Q: The target is a RimJ/RimL family protein N-acetyltransferase from Bacteroidota: MITLQPFEEEDFQRLISWLDNEELLVQFGGPLFSFPLTSAQLQNYKNDKSRLSFKVISLPDQEVIGHAELFPSDEEKTIKICRVLIGAETKRGQGSGQQVINELLKISFLQLGKEKVELNVYDWNTNAIKCYEKAGFILNANKTSQMVIKGNTWTAVNMSIDKQHWI

The starting binder is a nanobody, numbered sequentially along its chain, as is the target: QVQLQESGGGLVQPGGSLRLSCAASGRSFSTALMSWFRQAPGKEREFVAVAFGSGGQTFYADSVQGRFTVSRDDAKNTVYLQMNSLKPEDTAVYYCAIFELSSGSPSYDYWGQGTQVTVSS

Predicted starting complex, target first:
């Protein structure tokens, strides 16, 4: 069981500790951040009023275990899930990522009045893709992007879910 | 007991402004989403704006972006909606809502009684 609460300045050092190498930081934030991650960068990130950023709390022990974000899409009535991270090693592989996705879909469809939710995921991340498929996301093969990380090209694919297919 | 008390509705001419307030009582809601919804006659209730987080994180429906501003004062447990450049299509009953993002068994949604906003010449 998890809950989402606002991402605040008190959460900065914890997030920095989870993103302790350049590859992880690029996976998490794309071009938004420069390694090493700093409190100043996170202050600018938090000050962007167009995004909703969250810390993920495990309810049994009230431990902060992750991060998540909703960010506007260019497409009407559409919002993006971004920067989902389960940082606490002991909480990985326990379905927490699926629970975060489910809560973000509830916010998007029920509270924000959106009709479509989308995300980007690297094509090598088959476990995440399977997780999103279980939540009802469909892969959009024509919508890709590329990034170079230490001389290697990574391809991200787009996935989306329409409200009418969500329940 | 949680209670939401709304105020600030009324009649205004097109292009005018109104400021809605919603005070919550019973406990602190500093970690909750404080939102505004509206419902026009014969239509479904729709999202207007949300205020979340101490940094002033906000989010708006496309139809009100740039005209409406949501804010909150956590010391007063209160959310505000400043509505500028009002149009006849903004006519609706406006509802304050508080959503707790707990994944526990019961989800808690709190709603106010609504306040009428009428934009008419």
């Amino acid at each position: 069981m998890i809950t989402l609460q606002p991402f605040e300045e008190e959460d900065f050092q914890r997030l920095i500790s989870w993103l302790d190498n350049e590859e992880l930081l690029v996976q998490f934030g794309g071009p938004l951040f420069s390694f090493p991650l700093t409190s100043a960068q996170l202050q600018n990130y938090k000050n962007d009023k167009s995004r909703l950023s969250f810390k993920v709390i495990s309810l049994p022990d009230q431990e902060v275990i992750g991060h998540a974000e909703l960010f506007p899409s260019d497409e009407e009535k559409t919002i993006k899930i971004c920067r989902v991270l389960i940082g606490a090693e002991t909480k990985r592989g326990q379905g927490s990522g699926q629970q975060v996705i489910n809560e973000l879909l509830k916010i998007s469809f029920l509270q924000l009045g959106k009709e479509k939710v989308e995300l980007n995921v690297y094509d090598w991340n088959t476990n995440a893709i399977k997780c999103y498929e279980k939540a009802g996301f469909i892969l959009n093969a024509n919508k890709t992007s590329q990034m170079v990380i230490k001389g290697n090209t990574w391809t991200a694919v787009n996935m989306s879910i329409d409200k009418q297919h969500w329940i | 007991q949680v209670q939401l008390q709304e105020s600030g509705g009324g009649l205004v001419q097109p292009g005018g402004s109104l400021r809605l307030s919603c005070a919550a009582s019973g406990r602190s809601f500093s970690t909750a989403l404080m939102s505004w919804f509206r419902q026009a006659p014969g239509k479904e209730r729709e999202f207007v704006a949300v205020a979340f987080g101490s940094g002033g994180q906000t989010f708006y429906a496309d139809s009100v972006q740039g005209r409406f501003t949501v804010s909150r004062d956590d010391a007063k447990n209160t959310v505000y909606l400043q509505m500028n450049s009002l149009k006849p299509e903004d006519t609706a009953v406006y509802y304050c809502a508080i959503f707790e993002l707990s994944s526990g068994s019961p989800s808690y949604d709190y709603w106010g009684q609504g306040t009428q906003v009428t934009v008419s010449s």

Where do they meet?

A: The binder's CDR2 lies across target strand residues Pro6, Leu52 and Phe54, reaching Pro72 and Ile79. CDR3 runs beside target Ile2 to Leu4, while framework residues meet Gln111 and Leu112 on a target helix. All structures and outcomes here come from a prediction model, with nothing measured experimentally.

Q: Binder Gly53, in CDR2, grazes target Pro6. What does Gly53→Lys do?

A: It is predicted to be damaging, so the starting sequence remains the parent sequence, the best so far. The model cannot place this candidate confidently, leaving no contacts to interpret. A side chain may crowd the loop.

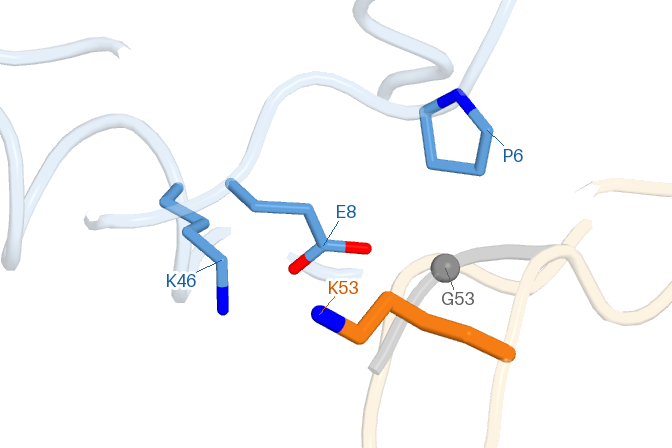
Gly53→Lys laid onto the earlier pose near target Pro6, Glu8 and Lys46, with the old residue gray, the new orange and the target blue. The close-ups each come from a single predicted structure, whose polar contacts are dashed; the discussion ignores those that don't recur across predictions.

Q: Binder Phe52 rests on target Pro6, Leu52 and Phe54, while Pro106 in CDR3 has no stable contact. What about Phe52→Trp with Pro106→Arg?

A: The modelled interaction gets much stronger, and both changes enter the parent sequence. Trp52 keeps those partners, adds target Gln5 and hydrogen-bonds to the backbone of target Ser53. Arg106 finds no lasting partner. The larger ring and its NH donor offer a plausible explanation, but this candidate cannot separate the changes.

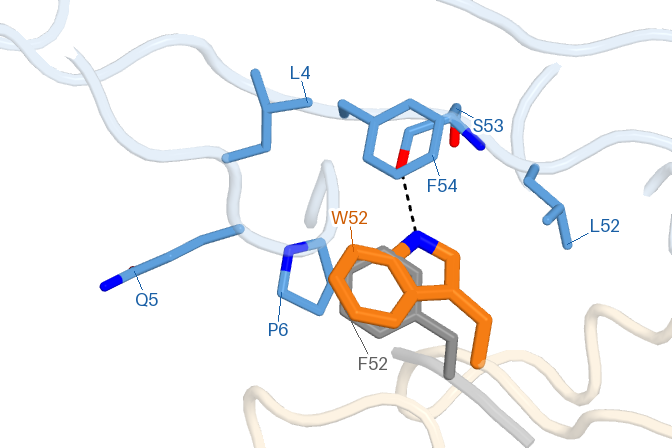
Phe52→Trp among target Gln5, Pro6, Leu52, Ser53 and Phe54.

Q: In CDR3, binder Gly104 brushes target Glu103 and Lys106. How does Gly104→Arg fare?

A: It is far less likely to bind, by the model, and is dropped. The arginine only skims target Met1. Perhaps the loop needs glycine's flexibility, or a positive charge sits poorly near target Lys106.

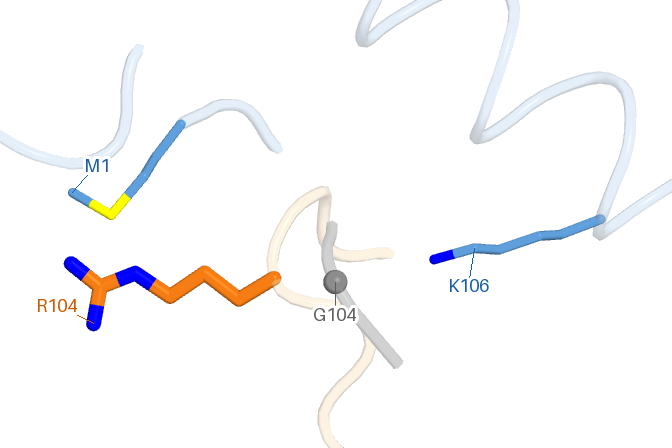
Gly104→Arg with target Met1 and Lys106.

Q: Binder Ser54 hydrogen-bonds to target Glu8 through both backbone and side chain. What follows from Ser54→Lys?

A: This is expected to reduce affinity, so serine stays. Lysine keeps the backbone bond and lies against Glu8 without forming a salt bridge. The short hydroxyl apparently suits this acid better than a long charged chain.

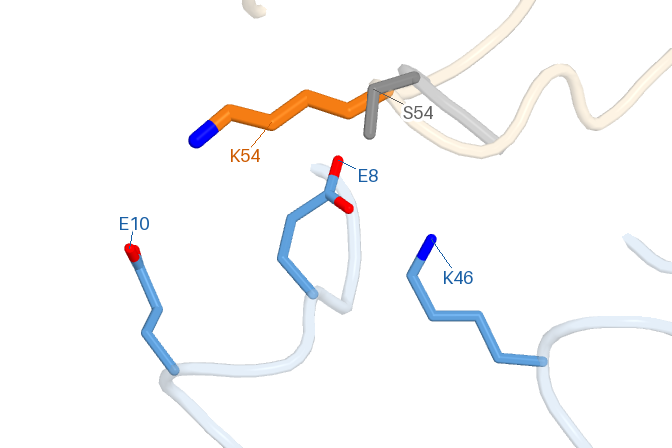
Ser54→Lys near target Glu8, Glu10 and Lys46.

Q: Binder Gly56 lightly touches target Lys49, and binder Ser103 hydrogen-bonds to the backbone of target Ile2 and contacts Glu103. What of Gly56→Leu with Ser103→Tyr?

A: The pair is inferior by the score and is set aside. Leu56 adds little. Tyr103 reaches target Gln99 and bonds to Asn102, but gives up the side-chain bond to Ile2. Binder Gln57 also loses a bond to the backbone of target Arg51. Either change could be responsible.

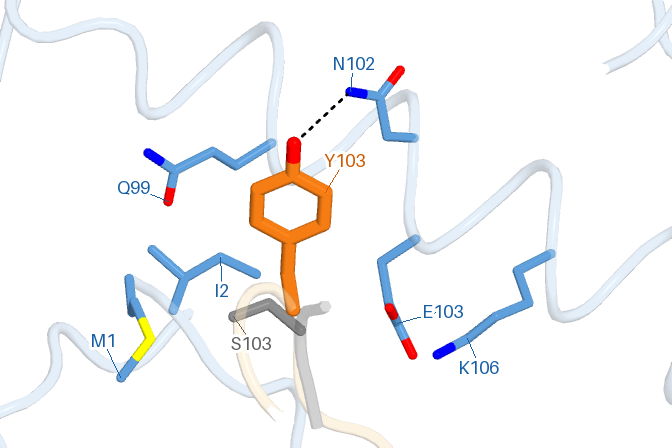
Ser103→Tyr with target Ile2, Gln99, Asn102 and Glu103.

Q: Binder Ser54 has its bonds to target Glu8, and binder Arg106 has no consistent partner. What happens with Ser54→Arg and Arg106→Gln?

A: Together they are predicted to be tolerated, without displacing the parent sequence. Arg54 keeps the backbone bond to Glu8 and forms a salt bridge with target Glu10, while Gln106 remains unengaged. The bridge, which lysine lacks, may offset the missing hydroxyl, though the second change blurs the comparison.

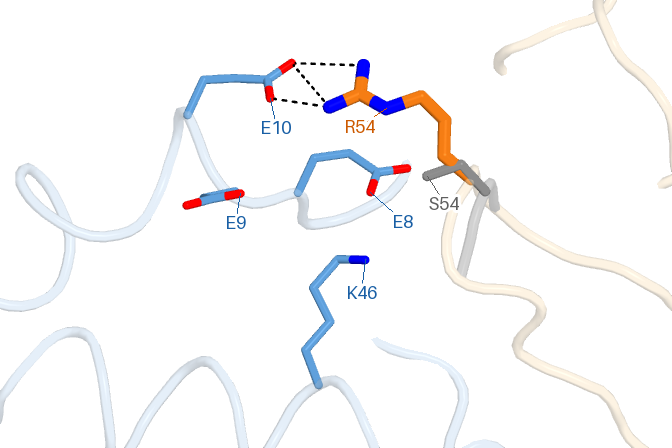
Ser54→Arg near target Glu8, Glu9, Glu10 and Lys46.

Q: Binder Tyr108, in CDR3, makes no persistent contact in this parent sequence. And Tyr108→Leu?

A: The modelled interaction stays about level, and tyrosine is retained. Leucine is equally detached, which probably explains the indifference, although binder Ser103 now touches target Met1.

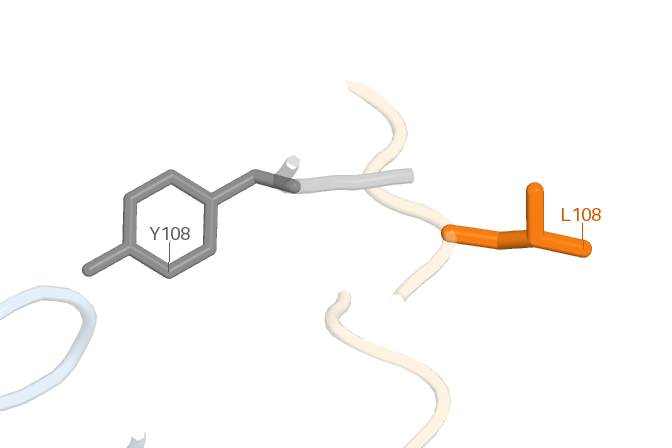
Tyr108→Leu, with the old binder laid onto the new pose and no target residue close enough to draw.

Q: Binder Leu101 sits against target Ile107, and its backbone bonds to target Thr3. What does Leu101→Pro do?

A: It is expected to enhance affinity and joins the parent sequence. Pro101 trades those contacts for packing against target Leu4, and binder Ser54 gains a hydrogen bond to target Lys46. Proline restricts the backbone, so it may hold CDR3 in a shape that fits the target's strand.

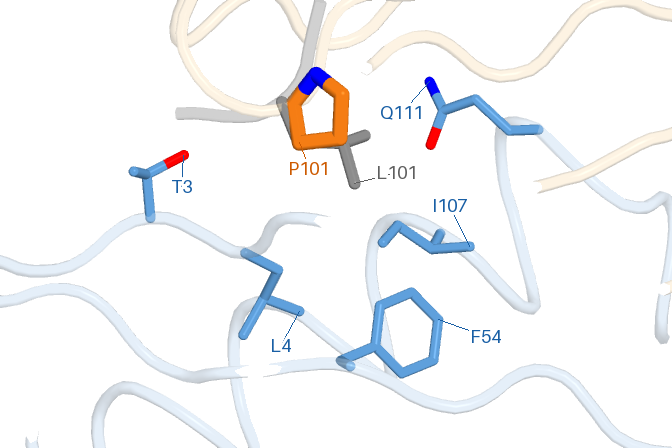
Leu101→Pro among target Thr3, Leu4, Phe54, Ile107 and Gln111.

Q: Binder Phe59 nestles among target Arg51, Leu52, Phe71, Pro72 and Ile79. How does Phe59→Tyr compare?

A: The modelled interaction gets much weaker, so phenylalanine stays. Tyrosine bonds to target Lys114 and keeps Pro72 and Ile79, but leaves the other partners. Binder Asp62 loses target Glu76 and Lys77, and binder Ser54 loses target Lys46. Accommodating the hydroxyl probably shifts the ring and the surrounding interface.

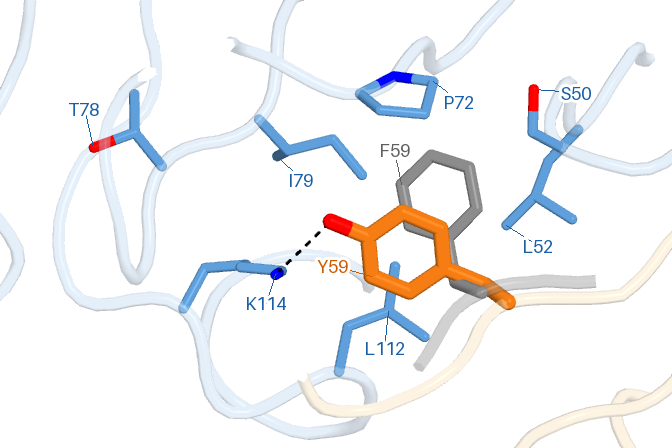
Phe59→Tyr near target Leu52, Pro72, Ile79 and Lys114.

Q: Starting from the same phenylalanine in that largely hydrophobic patch, what about Phe59→Gln?

A: It is roughly equal by the score and is not adopted. Glutamine hydrogen-bonds to the backbone of target Ser50 and lies against target Leu52 and Leu112. A ring therefore seems dispensable, and a flexible side chain may adapt where rigid tyrosine cannot.

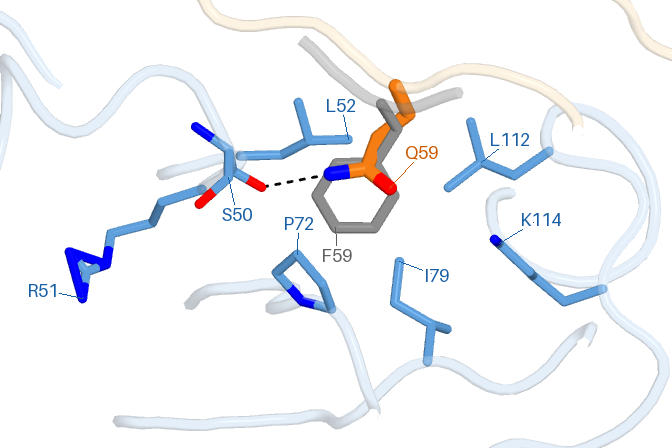
Phe59→Gln near target Ser50, Leu52, Pro72 and Leu112.

Q: Binder Val50 touches target Leu112. In the present parent sequence, binder Tyr108 leans on target Gln111 and bonds to its backbone. What comes of Val50→Ala with Tyr108→Trp?

A: The combination is predicted to be severely damaging and is discarded. Ala50 hardly reaches Leu112, and Trp108 has no stable contact. Less bulk at one position and a missing hydroxyl at the other may both loosen the hold on the helix, in unknown proportions.

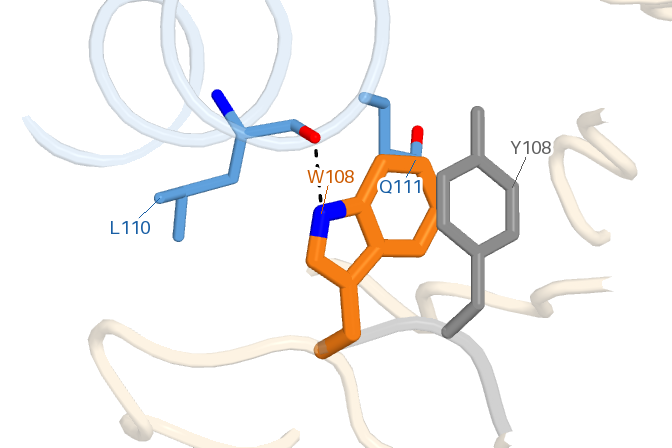
Tyr108→Trp beside target Leu110 and Gln111.

Q: Binder Trp52 covers target Gln5, Pro6, Leu52 and Phe54 and bonds to Ser53, while binder Ser54 bonds to target Glu8 and Lys46. What about Trp52→Tyr with Ser54→Gln?

A: By the model, this candidate is much less likely to bind, and the parent sequence stands. Tyr52 retains only Pro6 and Leu52, and Gln54 only the backbone bond to Glu8. Both positions give up hydrogen bonds, so neither can take the blame alone.

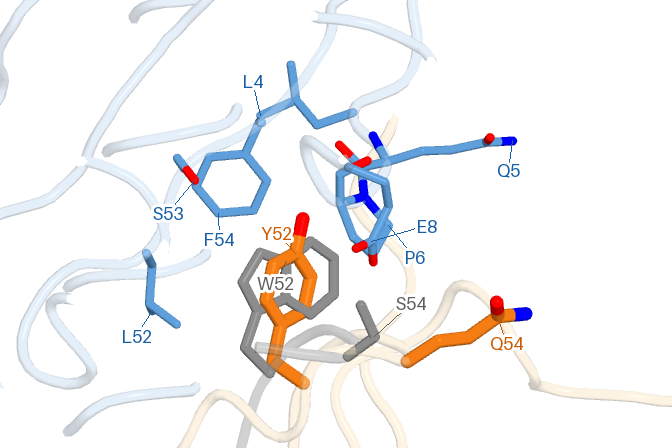
Trp52→Tyr and Ser54→Gln with target Pro6, Glu8, Leu52, Ser53 and Phe54.

Q: With binder Trp52 spanning that same patch, what does Trp52→Met do?

A: It is expected to reduce affinity sharply and is not kept. Methionine still touches target Pro6, Leu52 and Phe54, but loses Gln5 and the bond to Ser53. Binder Ser54 also loses its backbone bond to target Glu8 and its bond to Lys46. Hydrophobicity alone appears insufficient.

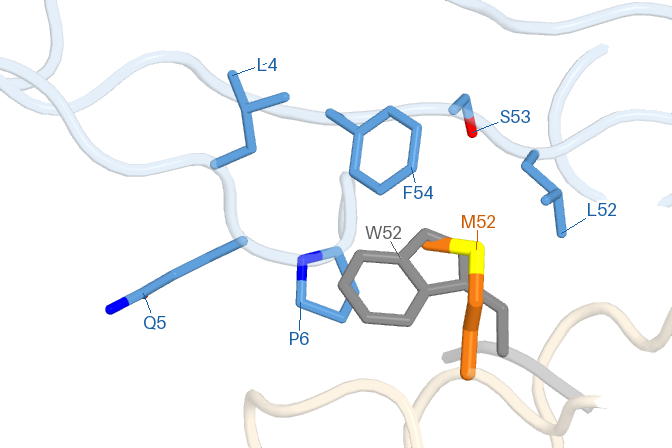
Trp52→Met among target Gln5, Pro6, Leu52, Ser53 and Phe54.

Q: And Trp52→Tyr alone, replacing the ring that bonds to target Ser53?

A: It is far inferior by the score, so tryptophan remains. No reliable pose emerges, but this change evidently costs a great deal even without Ser54→Gln. Alongside methionine, it suggests that the patch favors tryptophan's broad surface and the placement of its NH.

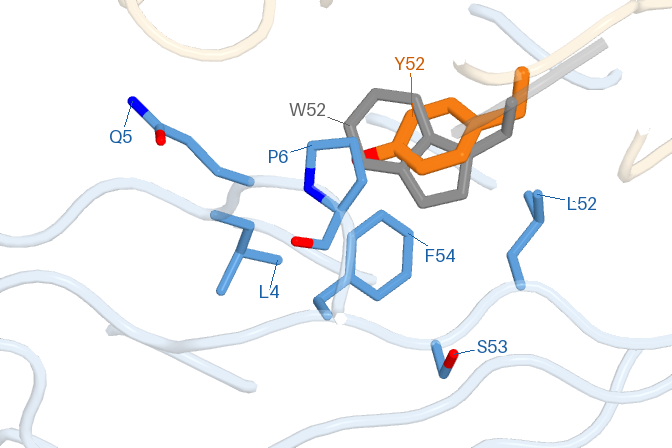
Trp52→Tyr with target Gln5, Pro6, Leu52, Ser53 and Phe54.

Q: Binder Phe99, in CDR3, lies against target Gln111. How does Phe99→Tyr fare?

A: It is predicted to be advantageous and is carried into the parent sequence. Tyrosine keeps the Gln111 contact, and the backbone of binder Gly104 gains a bond to target Lys106. The hydroxyl has no evident target partner, so the contacts explain this only partly. It may help position the loop.

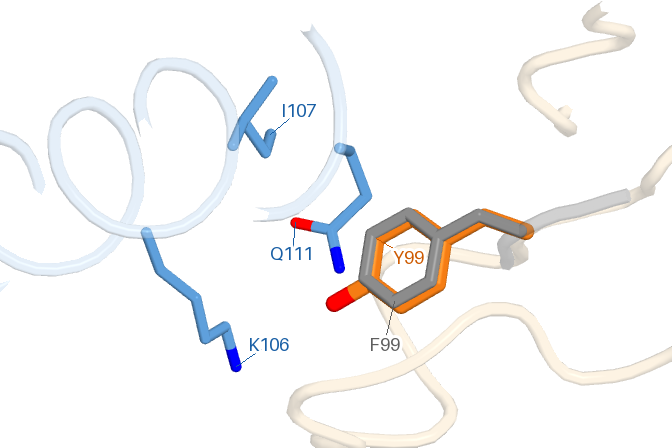
Phe99→Tyr near target Lys106, Ile107 and Gln111.

Q: Binder Arg106 now rests on target Leu110 and Trp166, with a backbone bond to target Gln111. What about Arg106→Lys?

A: Expected affinity is essentially unchanged, and arginine stays. Lysine keeps Leu110 and Gln111 but loses Trp166, while binder Ser105 loses a backbone bond to target Lys106. The contacts that both long side chains share may matter most.

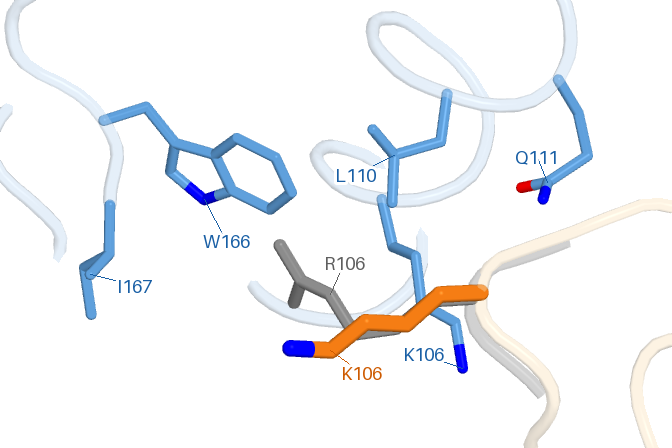
Arg106→Lys near target Leu110, Gln111 and Trp166.

Q: Binder Thr31, in CDR1, meets target Gln5 and Pro6. What does Thr31→Asn do?

A: The candidate is about as likely to bind, by the model, and threonine is retained. Asparagine touches the same residues, suggesting that either small polar side chain serves.

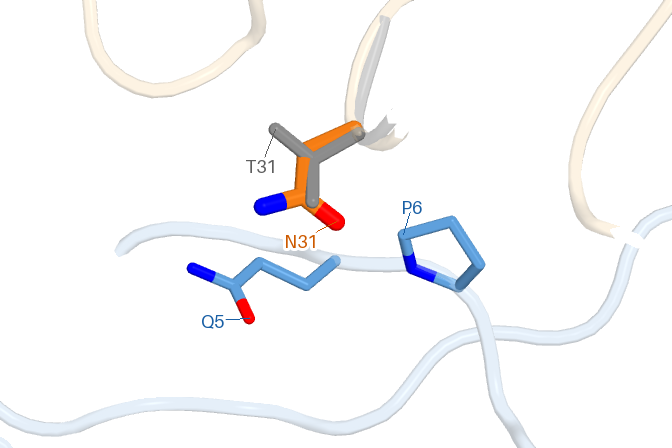
Thr31→Asn beside target Gln5 and Pro6.

Q: Binder Gly53 sits at the fringe of target Pro6 and Glu8. What follows from Gly53→Ser?

A: The change is predicted to be highly damaging and is rejected. As with lysine, the model finds no convincing placement. Since even a small side chain fares poorly, the loop may need a backbone shape or close approach that glycine allows.

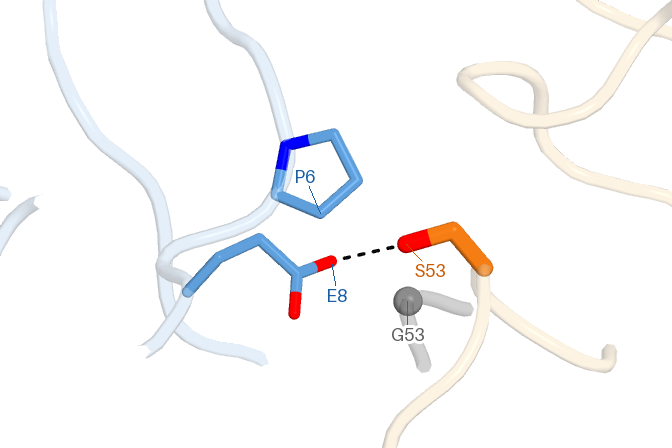
Gly53→Ser near target Pro6 and Glu8.

Q: Which sequence comes out best overall?

A: It carries Phe52→Trp, Phe99→Tyr, Leu101→Pro and Pro106→Arg. It is far superior to the start by the score, with a confidently predicted interface: QVQLQESGGGLVQPGGSLRLSCAASGRSFSTALMSWFRQAPGKEREFVAVAWGSGGQTFYADSVQGRFTVSRDDAKNTVYLQMNSLKPEDTAVYYCAIYEPSSGSRSYDYWGQGTQVTVSS

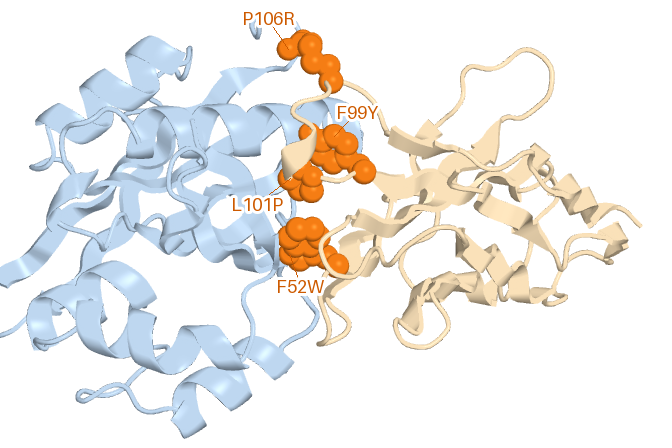
The whole final complex, with the target pale blue, the binder pale orange and the side chains that differ from the start as orange spheres.

Q: What does this target want from a binder?

A: In CDR2, the predictions favor tryptophan at 52, covering target Pro6, Leu52 and Phe54 and bonding to the Ser53 backbone. They favor glycine at 53 and serine at 54 facing target Glu8, though arginine there is tolerated alongside Arg106→Gln. Phenylalanine at 59 suits the patch around target Pro72 and Ile79, with glutamine a comparable alternative.

In CDR3, they favor tyrosine at 99 against target Gln111, proline at 101 against target Leu4 and glycine at 104. Either arginine or lysine serves at 106, beside target Leu110. Binder Val50 and Tyr108 also meet the target helix and seem worth keeping, though the evidence comes from changing them together.

The predictions argue against side chains at binder position 53, methionine or tyrosine at 52, lysine at 54, tyrosine at 59 and arginine at 104. They also disfavor Gly56→Leu paired with Ser103→Tyr. Here, a new hydrogen bond does not guarantee stronger predicted binding when existing contacts are lost along the way.